# Antibody recognition of ribosomal protein bS6

The target is small ribosomal subunit protein bS6 from Katanobacteria, whose residues carry no prefix: MCYNHSDMTKQYELLVIGDQEVEESQFIDDVSAVLLDHAAEINKKSVWGLRTLAYPIKKKNQGRYILFEFESKSPKQIEEIVKGLRIIEAILRFSVVSVKSK

The starting antibody Fv, with heavy (H:) and light (L:) chains each numbered sequentially, is: VH: QVQLVQSGAEVKKPGASVKVSCKASGYILTDYVDSWVRQAPGQGLEWMGWIDPEEGVTSYNQKLQGRVTMTTDTSTSTAYMELRSLRSDDTAVYYCARSLDPFFIYFDYWGQGTLVTVSS VL: DIVMTQSPDSLAVSLGERATINCKSSQSLFNSQFQINLLTWYQQKPGQPPKLLIYWASRQASGVPDRFSGSGSGTDFTLTISSLQAEDVAVYYCQSYYDLIVTFGQGTKLEIK

Co-folded model of the target and the binder:
Amino acid sequence: MCYNHSDMTKQYELLVIGDQEVEESQFIDDVSAVLLDHAAEINKKSVWGLRTLAYPIKKKNQGRYILFEFESKSPKQIEEIVKGLRIIEAILRFSVVSVKSK
Amino acid sequence: QVQLVQSGAEVKKPGASVKVSCKASGYILTDYVDSWVRQAPGQGLEWMGWIDPEEGVTSYNQKLQGRVTMTTDTSTSTAYMELRSLRSDDTAVYYCARSLDPFFIYFDYWGQGTLVTVSS
Amino acid sequence: DIVMTQSPDSLAVSLGERATINCKSSQSLFNSQFQINLLTWYQQKPGQPPKLLIYWASRQASGVPDRFSGSGSGTDFTLTISSLQAEDVAVYYCQSYYDLIVTFGQGTKLEIK
Repeated sequence: MCYNHSDMTKQYELLVIGDQEVEESQFIDDVSAVLLDHAAEINKKSVWGLRTLAYPIKKKNQGRYILFEFESKSPKQIEEIVKGLRIIEAILRFSVVSVKSK
Repeated sequence: QVQLVQSGAEVKKPGASVKVSCKASGYILTDYVDSWVRQAPGQGLEWMGWIDPEEGVTSYNQKLQGRVTMTTDTSTSTAYMELRSLRSDDTAVYYCARSLDPFFIYFDYWGQGTLVTVSS
Repeated sequence: DIVMTQSPDSLAVSLGERATINCKSSQSLFNSQFQINLLTWYQQKPGQPPKLLIYWASRQASGVPDRFSGSGSGTDFTLTISSLQAEDVAVYYCQSYYDLIVTFGQGTKLEIK
């Protein structure tokens, strides 16, 4: 169980799709809180707004699209972020990817 | 650590069916879209289709529609592609691949490939 | 149906020189709602599965060397390798995603001159 805890910061993208019935600024705050609670540094939020889905997700025809660009020093923190996001009922779907730094 | 491990090579006769498996590890299968892409010898990549296992939605290449079925088994973290009524021009390496979001499909991880040979 | 056309079909480039591969789509891949182009580049070395290089026309995937960059918008896209290395010998594919359909370009074979 030797894990890399080096000072190397890794970059990530979190794509999150929120329920249309939850207020947008509250939704952004709730997702941001999960990231911040696990020591992520949020570099950018792209708020794309309410969009019609290509097909229904959890029986919803629209979703609030937000892209968070953030950095983290630990893959363990990413695991905790994912667990925290799964608790948020307003999230229809989310994806986290590691990306090239900068 | 994300990994996609496919079933072994197969040799089939025309008219038969083949079912290729793709076992996922390092992620939850229903969080992602599963795609299948094939490559005939010396040729380019041909998309076959994708499945969203969470919603049960599929999209298939029209050239293969009616001959291909994609399924998932979440209890084993395994995706399947079945191609029926095989022809010699179905000889190819078959890849499974993962995509993050059904609205921005691109494939960040790929399986090692499964050679399927169709010959009389 | 979207047609994806790459050019050239093959090219040879000297080590350390710039390589440029073009991809044209029969339909615009620009999504105005998200302000992104749904165009992806892959590298495939002999005997290996494809590897993601560039997504959304210009964003580098994790682990991709800085010498790889993508550009373009709408129907015209370019993959650039700023200083070719020996390990960059491969076939390169562009990929569109449009109306739930994935389409690949025919591929471009890159060799050392």

All structures and effects on binding described here are computed, and none has been checked by experiment.

## Variant 1: H:D34I, H:E54L and L:I101T

Together, H:D34I, H:E54L and L:I101T give a predicted gain. In CDR-H2, H:Glu54 only grazes the target's Lys58 and Arg93, whereas leucine rests against Arg93, whose long side chain offers nonpolar surface as well as charge. Neither H:34 nor L:101 holds a steady target contact before or after. Elsewhere, H:Asp101 reaches Tyr65 and H:Leu100 loses a backbone hydrogen bond to Ser95. The leucine is a plausible contributor, but its effect is not isolated. All three mutations are carried forward as the running best.

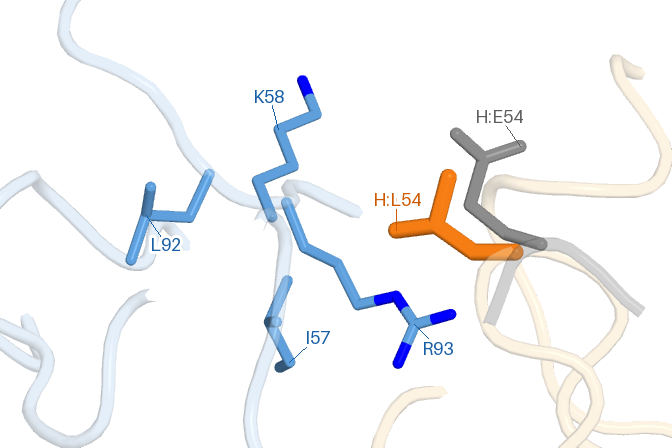
H:E54L near Ile57, Lys58, Leu92 and Arg93, with the old side chain in gray, the new one in orange and target residues in blue. The close-ups each come from a single predicted structure, whose polar contacts are dashed; the text follows the consensus of the predictions, so the two can differ.

## Variant 2: H:I28A, L:F34T and L:Q60P

The combination of H:I28A, L:F34T and L:Q60P is predicted to be harmless. Alanine at H:28 gives up most of isoleucine's contact with Arg86. Threonine at L:34 still meets Trp48 but no longer Tyr65, and proline at L:60, which has no amide hydrogen, stays against Lys100 without the backbone hydrogen bond. New contacts, including L:Ile36 against Trp48, may compensate. The running best is unchanged.

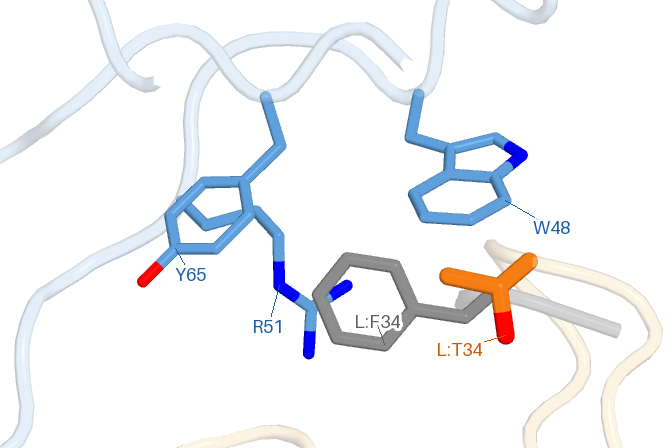
L:F34T beside Trp48, Arg51 and Tyr65.

## Variant 3: H:D52A

H:D52A is predicted to be harmful. In CDR-H2, H:Asp52 hydrogen-bonds to the target's Tyr55 and forms a salt bridge with Arg93. Alanine still touches the tyrosine but can make neither polar interaction, and H:Leu54 also loses Arg93. The carboxylate appears to matter because it ties a target loop to a target strand. The aspartate stays.

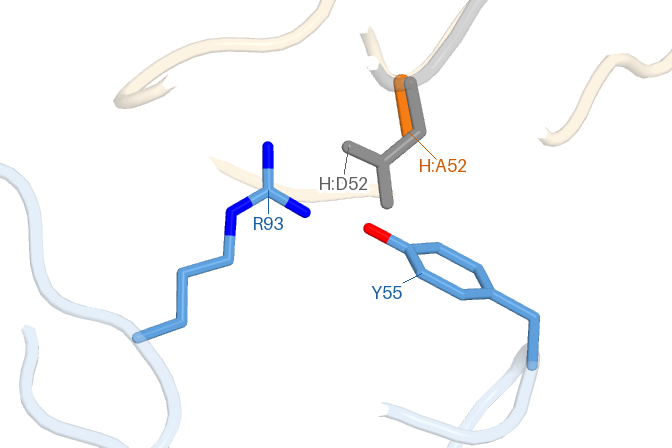
H:D52A with Tyr55 and Arg93.

## Variant 4: H:D52E, L:Y55H and L:R59K

A predicted loss follows from H:D52E, L:Y55H and L:R59K, although each preserves some polar chemistry. Glutamate at H:52 keeps the Arg93 salt bridge but not the hydrogen bond to the target's Tyr55. Histidine at framework position L:55 still hydrogen-bonds to Glu13, without tyrosine's close fit against Glu13 and Val99. Lysine at L:59 retains the bridges to Glu13 and Glu69. Side-chain length and shape may therefore count alongside charge, though no single mutation can be blamed. None is kept.

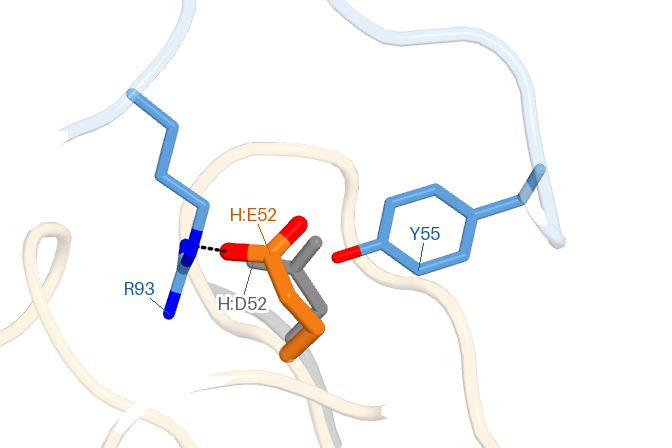
H:D52E next to Tyr55 and Arg93.

## Variant 5: H:Y32P

Introducing H:Y32P in CDR-H1 is predicted to be harmful. H:Tyr32 lies against Ser95 and hydrogen-bonds to the backbone of Val96, while proline does neither and merely brushes Arg93. H:Thr30 picks up contacts along Phe94 to Val96, evidently without making up the difference. Both the lost bond to the strand and proline's constraint on the loop could contribute. The tyrosine is retained.

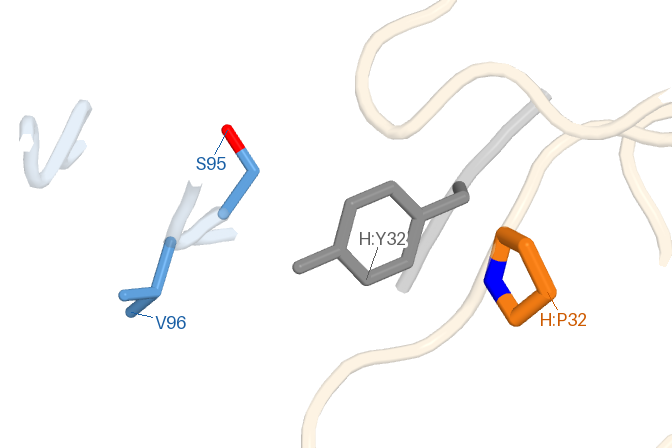
H:Y32P alongside Ser95 and Val96.

## Variant 6: H:D101W

H:D101W leaves predicted binding about the same. This CDR-H3 aspartate touches Leu15 and hydrogen-bonds to Tyr65. Tryptophan spreads across Leu15, Val16, Ile17, Tyr65 and Arg93, and bonds to Ser95 instead. The site has room for a large ring, but broader contact brings no evident advantage, so the running best keeps aspartate.

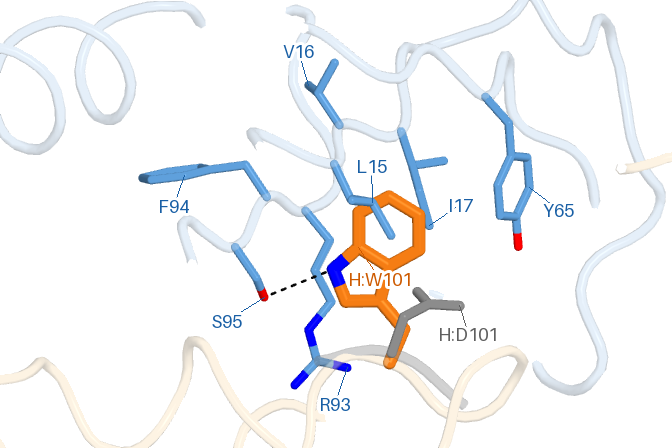
H:D101W among Leu15, Val16, Ile17, Tyr65, Arg93 and Ser95.

## Variant 7: H:L54I, H:R98K and L:S62N

Combining H:L54I, H:R98K and L:S62N produces a large predicted loss. Isoleucine at H:54 scarcely reaches Arg93, lysine at H:98 loses arginine's faint contact with Val96 and Val97, and asparagine at L:62 adds a hydrogen bond to Ser98. The bonds from H:Tyr32 to Val96 and H:Asp101 to Tyr65 also disappear. The direct changes seem too modest for the result, and a disturbance of the heavy-chain loops is one possible explanation. The set is discarded, with the cause unresolved.

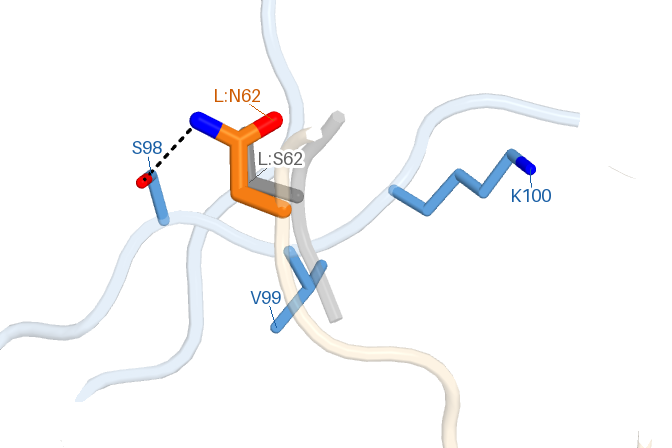
L:S62N near Ser98, Val99 and Lys100.

## Variant 8: H:L100G, L:R59L and L:A61P

Taken together, H:L100G, L:R59L and L:A61P are predicted to be harmless. Glycine at H:100 abandons Ser95 and Val97, and leucine at L:59 forfeits the salt bridges to Glu13 and Glu69. Proline at L:61 remains as peripheral as alanine. Removing the arginine also ends a close approach to the like-charged Lys44, and L:Ser62 gains hydrogen bonds with Ser98, either of which might offset the losses. The running best stands.

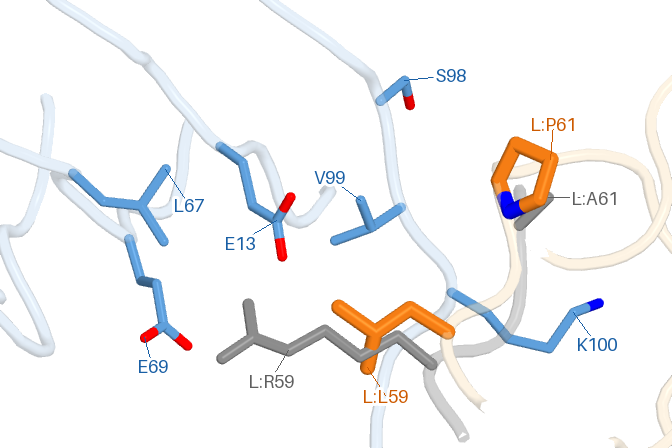
L:R59L and L:A61P with Glu13, Glu69 and Ser98 to Lys100.

## Variant 9: H:F103G

H:F103G is predicted to be harmless. The CDR-H3 phenylalanine leans on Tyr65, whereas glycine makes no lasting target contact, and L:Arg59 also loses its bridge to Glu69. The ring apparently contributes little net benefit despite touching the target. The mutation is not adopted.

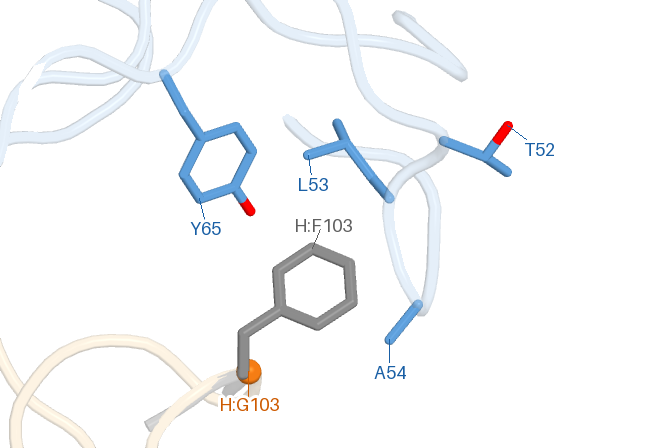
H:F103G near Thr52, Leu53, Ala54 and Tyr65.

## Variant 10: H:V57Y

With H:V57Y, predicted binding is essentially unchanged. Valine and tyrosine at this CDR-H2 position both sit against the target's Tyr55, and the larger ring finds no additional partner. Valine remains in the running best.

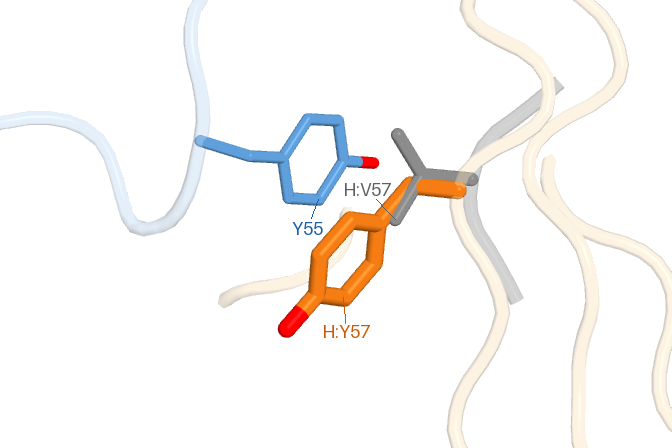
H:V57Y beside the target's Tyr55.

## Variant 11: H:F104M

The mutation H:F104M brings a predicted loss. In CDR-H3, H:Phe104 fits against Leu15, Trp48 and Tyr65, and methionine reaches the same residues, so the partners alone do not explain the result. A rigid, flat ring probably complements this largely aromatic patch better than a flexible chain does. Phenylalanine is kept.

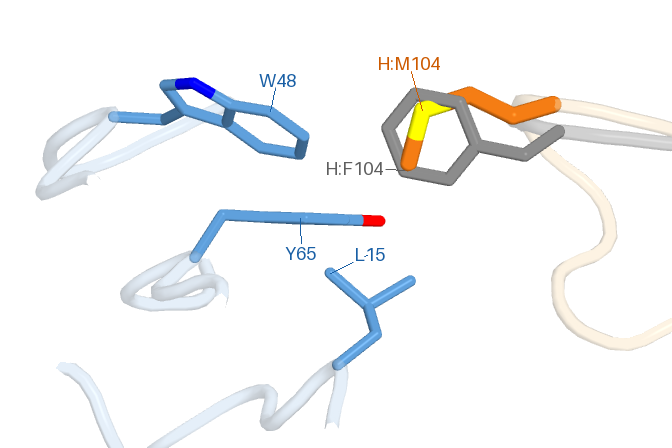
H:F104M against Leu15, Trp48 and Tyr65.

## Variant 12: H:F104A

H:F104A is likewise predicted to be harmful. Alanine is too short to reach Leu15, Trp48 or Tyr65, and the hydrogen bonds from H:Asp101 to Tyr65 and L:Gln33 to Arg51 are lost as well. Read with the methionine variant, this suggests that the patch needs both bulk and a suitable shape. H:Phe104 again stays.

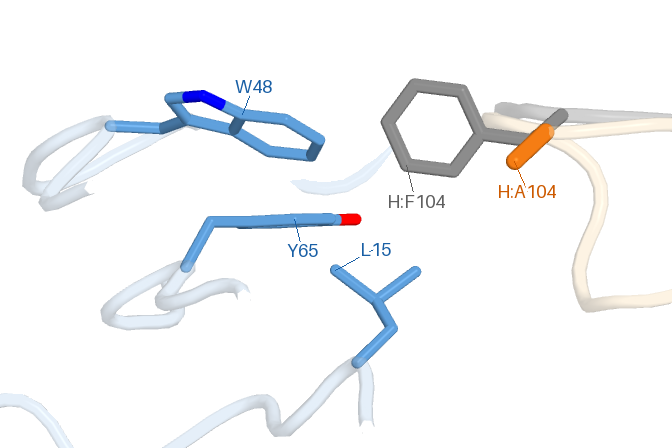
H:F104A with Leu15, Trp48 and Tyr65.

## Variant 13: H:I28S, H:D31T and L:Q60N

The set H:I28S, H:D31T and L:Q60N gives a predicted loss. CDR-H1 largely releases the helix residue Arg86: serine at H:28 hardly meets it, and threonine at H:31 lacks the salt bridge, though its backbone bonds to Ser95. Asparagine at L:60 loses the backbone hydrogen bond with Lys100. Variant 2 tolerates similar losses at H:28 and L:60, which casts suspicion on the missing salt bridge without isolating it. The running best is unaltered.

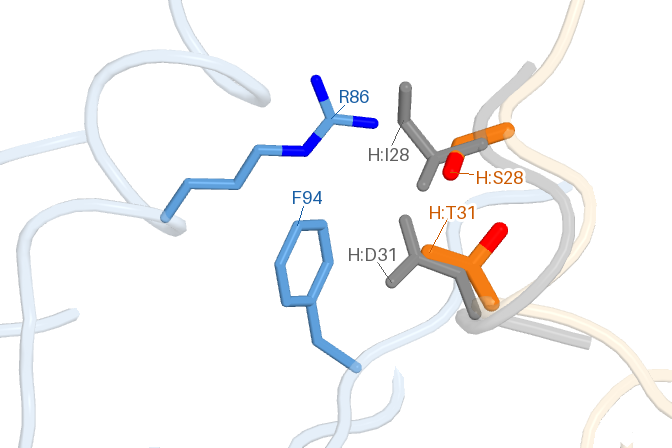
H:D31T and H:I28S near Arg86 and Phe94.

## Variant 14: H:V57Q

H:V57Q is predicted to be harmless. Glutamine lies against the target's Tyr55 as valine does, and its amide gains no hydrogen bond to the target. With branched, aromatic and polar side chains faring alike, this position seems permissive. Valine is left in place.

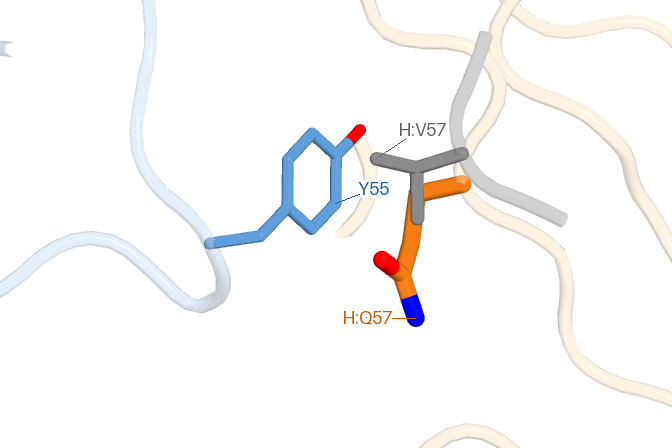
H:V57Q next to the target's Tyr55.

## Variant 15: H:S99G

H:S99G is predicted to be helpful. Neither serine nor glycine at this CDR-H3 position engages the target steadily, and neighboring H:Leu100 loses its contact with Val97, so contacts do not account for the gain. Glycine may let the loop adopt a more comfortable backbone conformation. The mutation joins the running best.

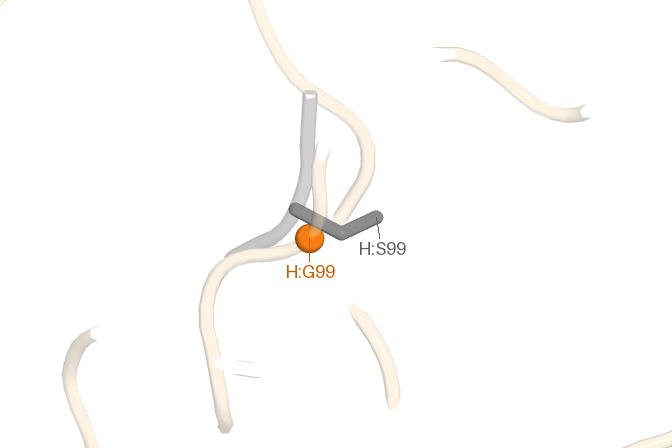
H:S99G, with no target residue close enough to be drawn.

## Variant 16: H:F103P

H:F103P yields a predicted gain. In the running best, H:Phe103 contacts Leu53 and Tyr65, while proline has no steady target partner. H:Asp101, however, leaves Leu15 and Tyr65 to hydrogen-bond with the target's Tyr55 and form a salt bridge with Arg93. Glycine at H:103 makes no difference in Variant 9, before H:S99G, so removing the ring is probably not enough. Proline may instead shape the loop so that the aspartate faces better partners. The mutation is carried forward.

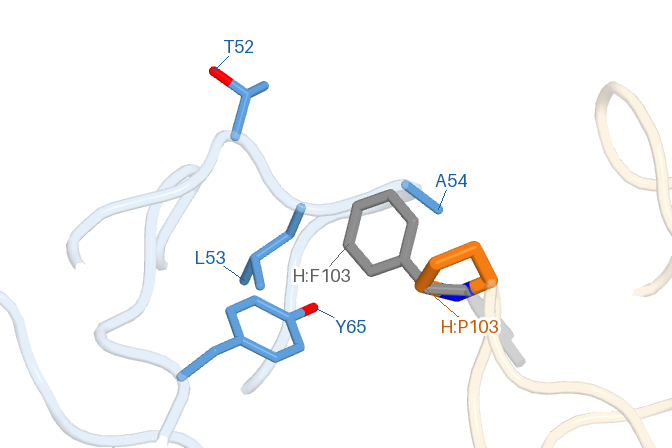
H:F103P near Thr52, Leu53, Ala54 and Tyr65.

## What bS6 wants from a binder

The best design overall carries H:D34I, H:E54L, H:S99G, H:F103P and L:I101T. It shows a large predicted gain over the start, and its interface is modeled with confidence.

Its sequence is: VH: QVQLVQSGAEVKKPGASVKVSCKASGYILTDYVISWVRQAPGQGLEWMGWIDPLEGVTSYNQKLQGRVTMTTDTSTSTAYMELRSLRSDDTAVYYCARGLDPPFIYFDYWGQGTLVTVSS VL: DIVMTQSPDSLAVSLGERATINCKSSQSLFNSQFQINLLTWYQQKPGQPPKLLIYWASRQASGVPDRFSGSGSGTDFTLTISSLQAEDVAVYYCQSYYDLTVTFGQGTKLEIK

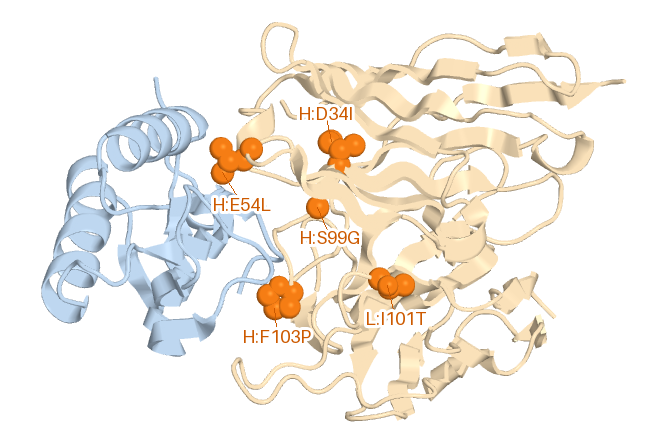
The final complex, with the target in pale blue, the binder in pale orange and side chains that differ from the start as orange spheres.

The predictions favor short acidic side chains facing the target's Tyr55 and Arg93, supplied by H:Asp52 and, in the final loop arrangement, H:Asp101, with H:Leu54 alongside the arginine. They favor phenylalanine at H:104 for the Leu15, Trp48 and Tyr65 patch, and tyrosine at H:32 for the strand at Ser95 and Val96. An acid at H:31 opposite Arg86 and tyrosine at L:55 beside Glu13 also look worth keeping, although that evidence comes from combined mutations.

Within CDR-H3, the predictions favor glycine at H:99 and proline at H:103, probably for loop shape, since neither holds the target directly. H:57 accepts varied side chains, and extra bulk there or at H:101 offers no predicted advantage. The changes to avoid are removing the carboxylate at H:52, replacing the ring at H:104 with a small or flexible side chain, placing proline at H:32, and combining H:L54I, H:R98K and L:S62N, however conservative those three appear.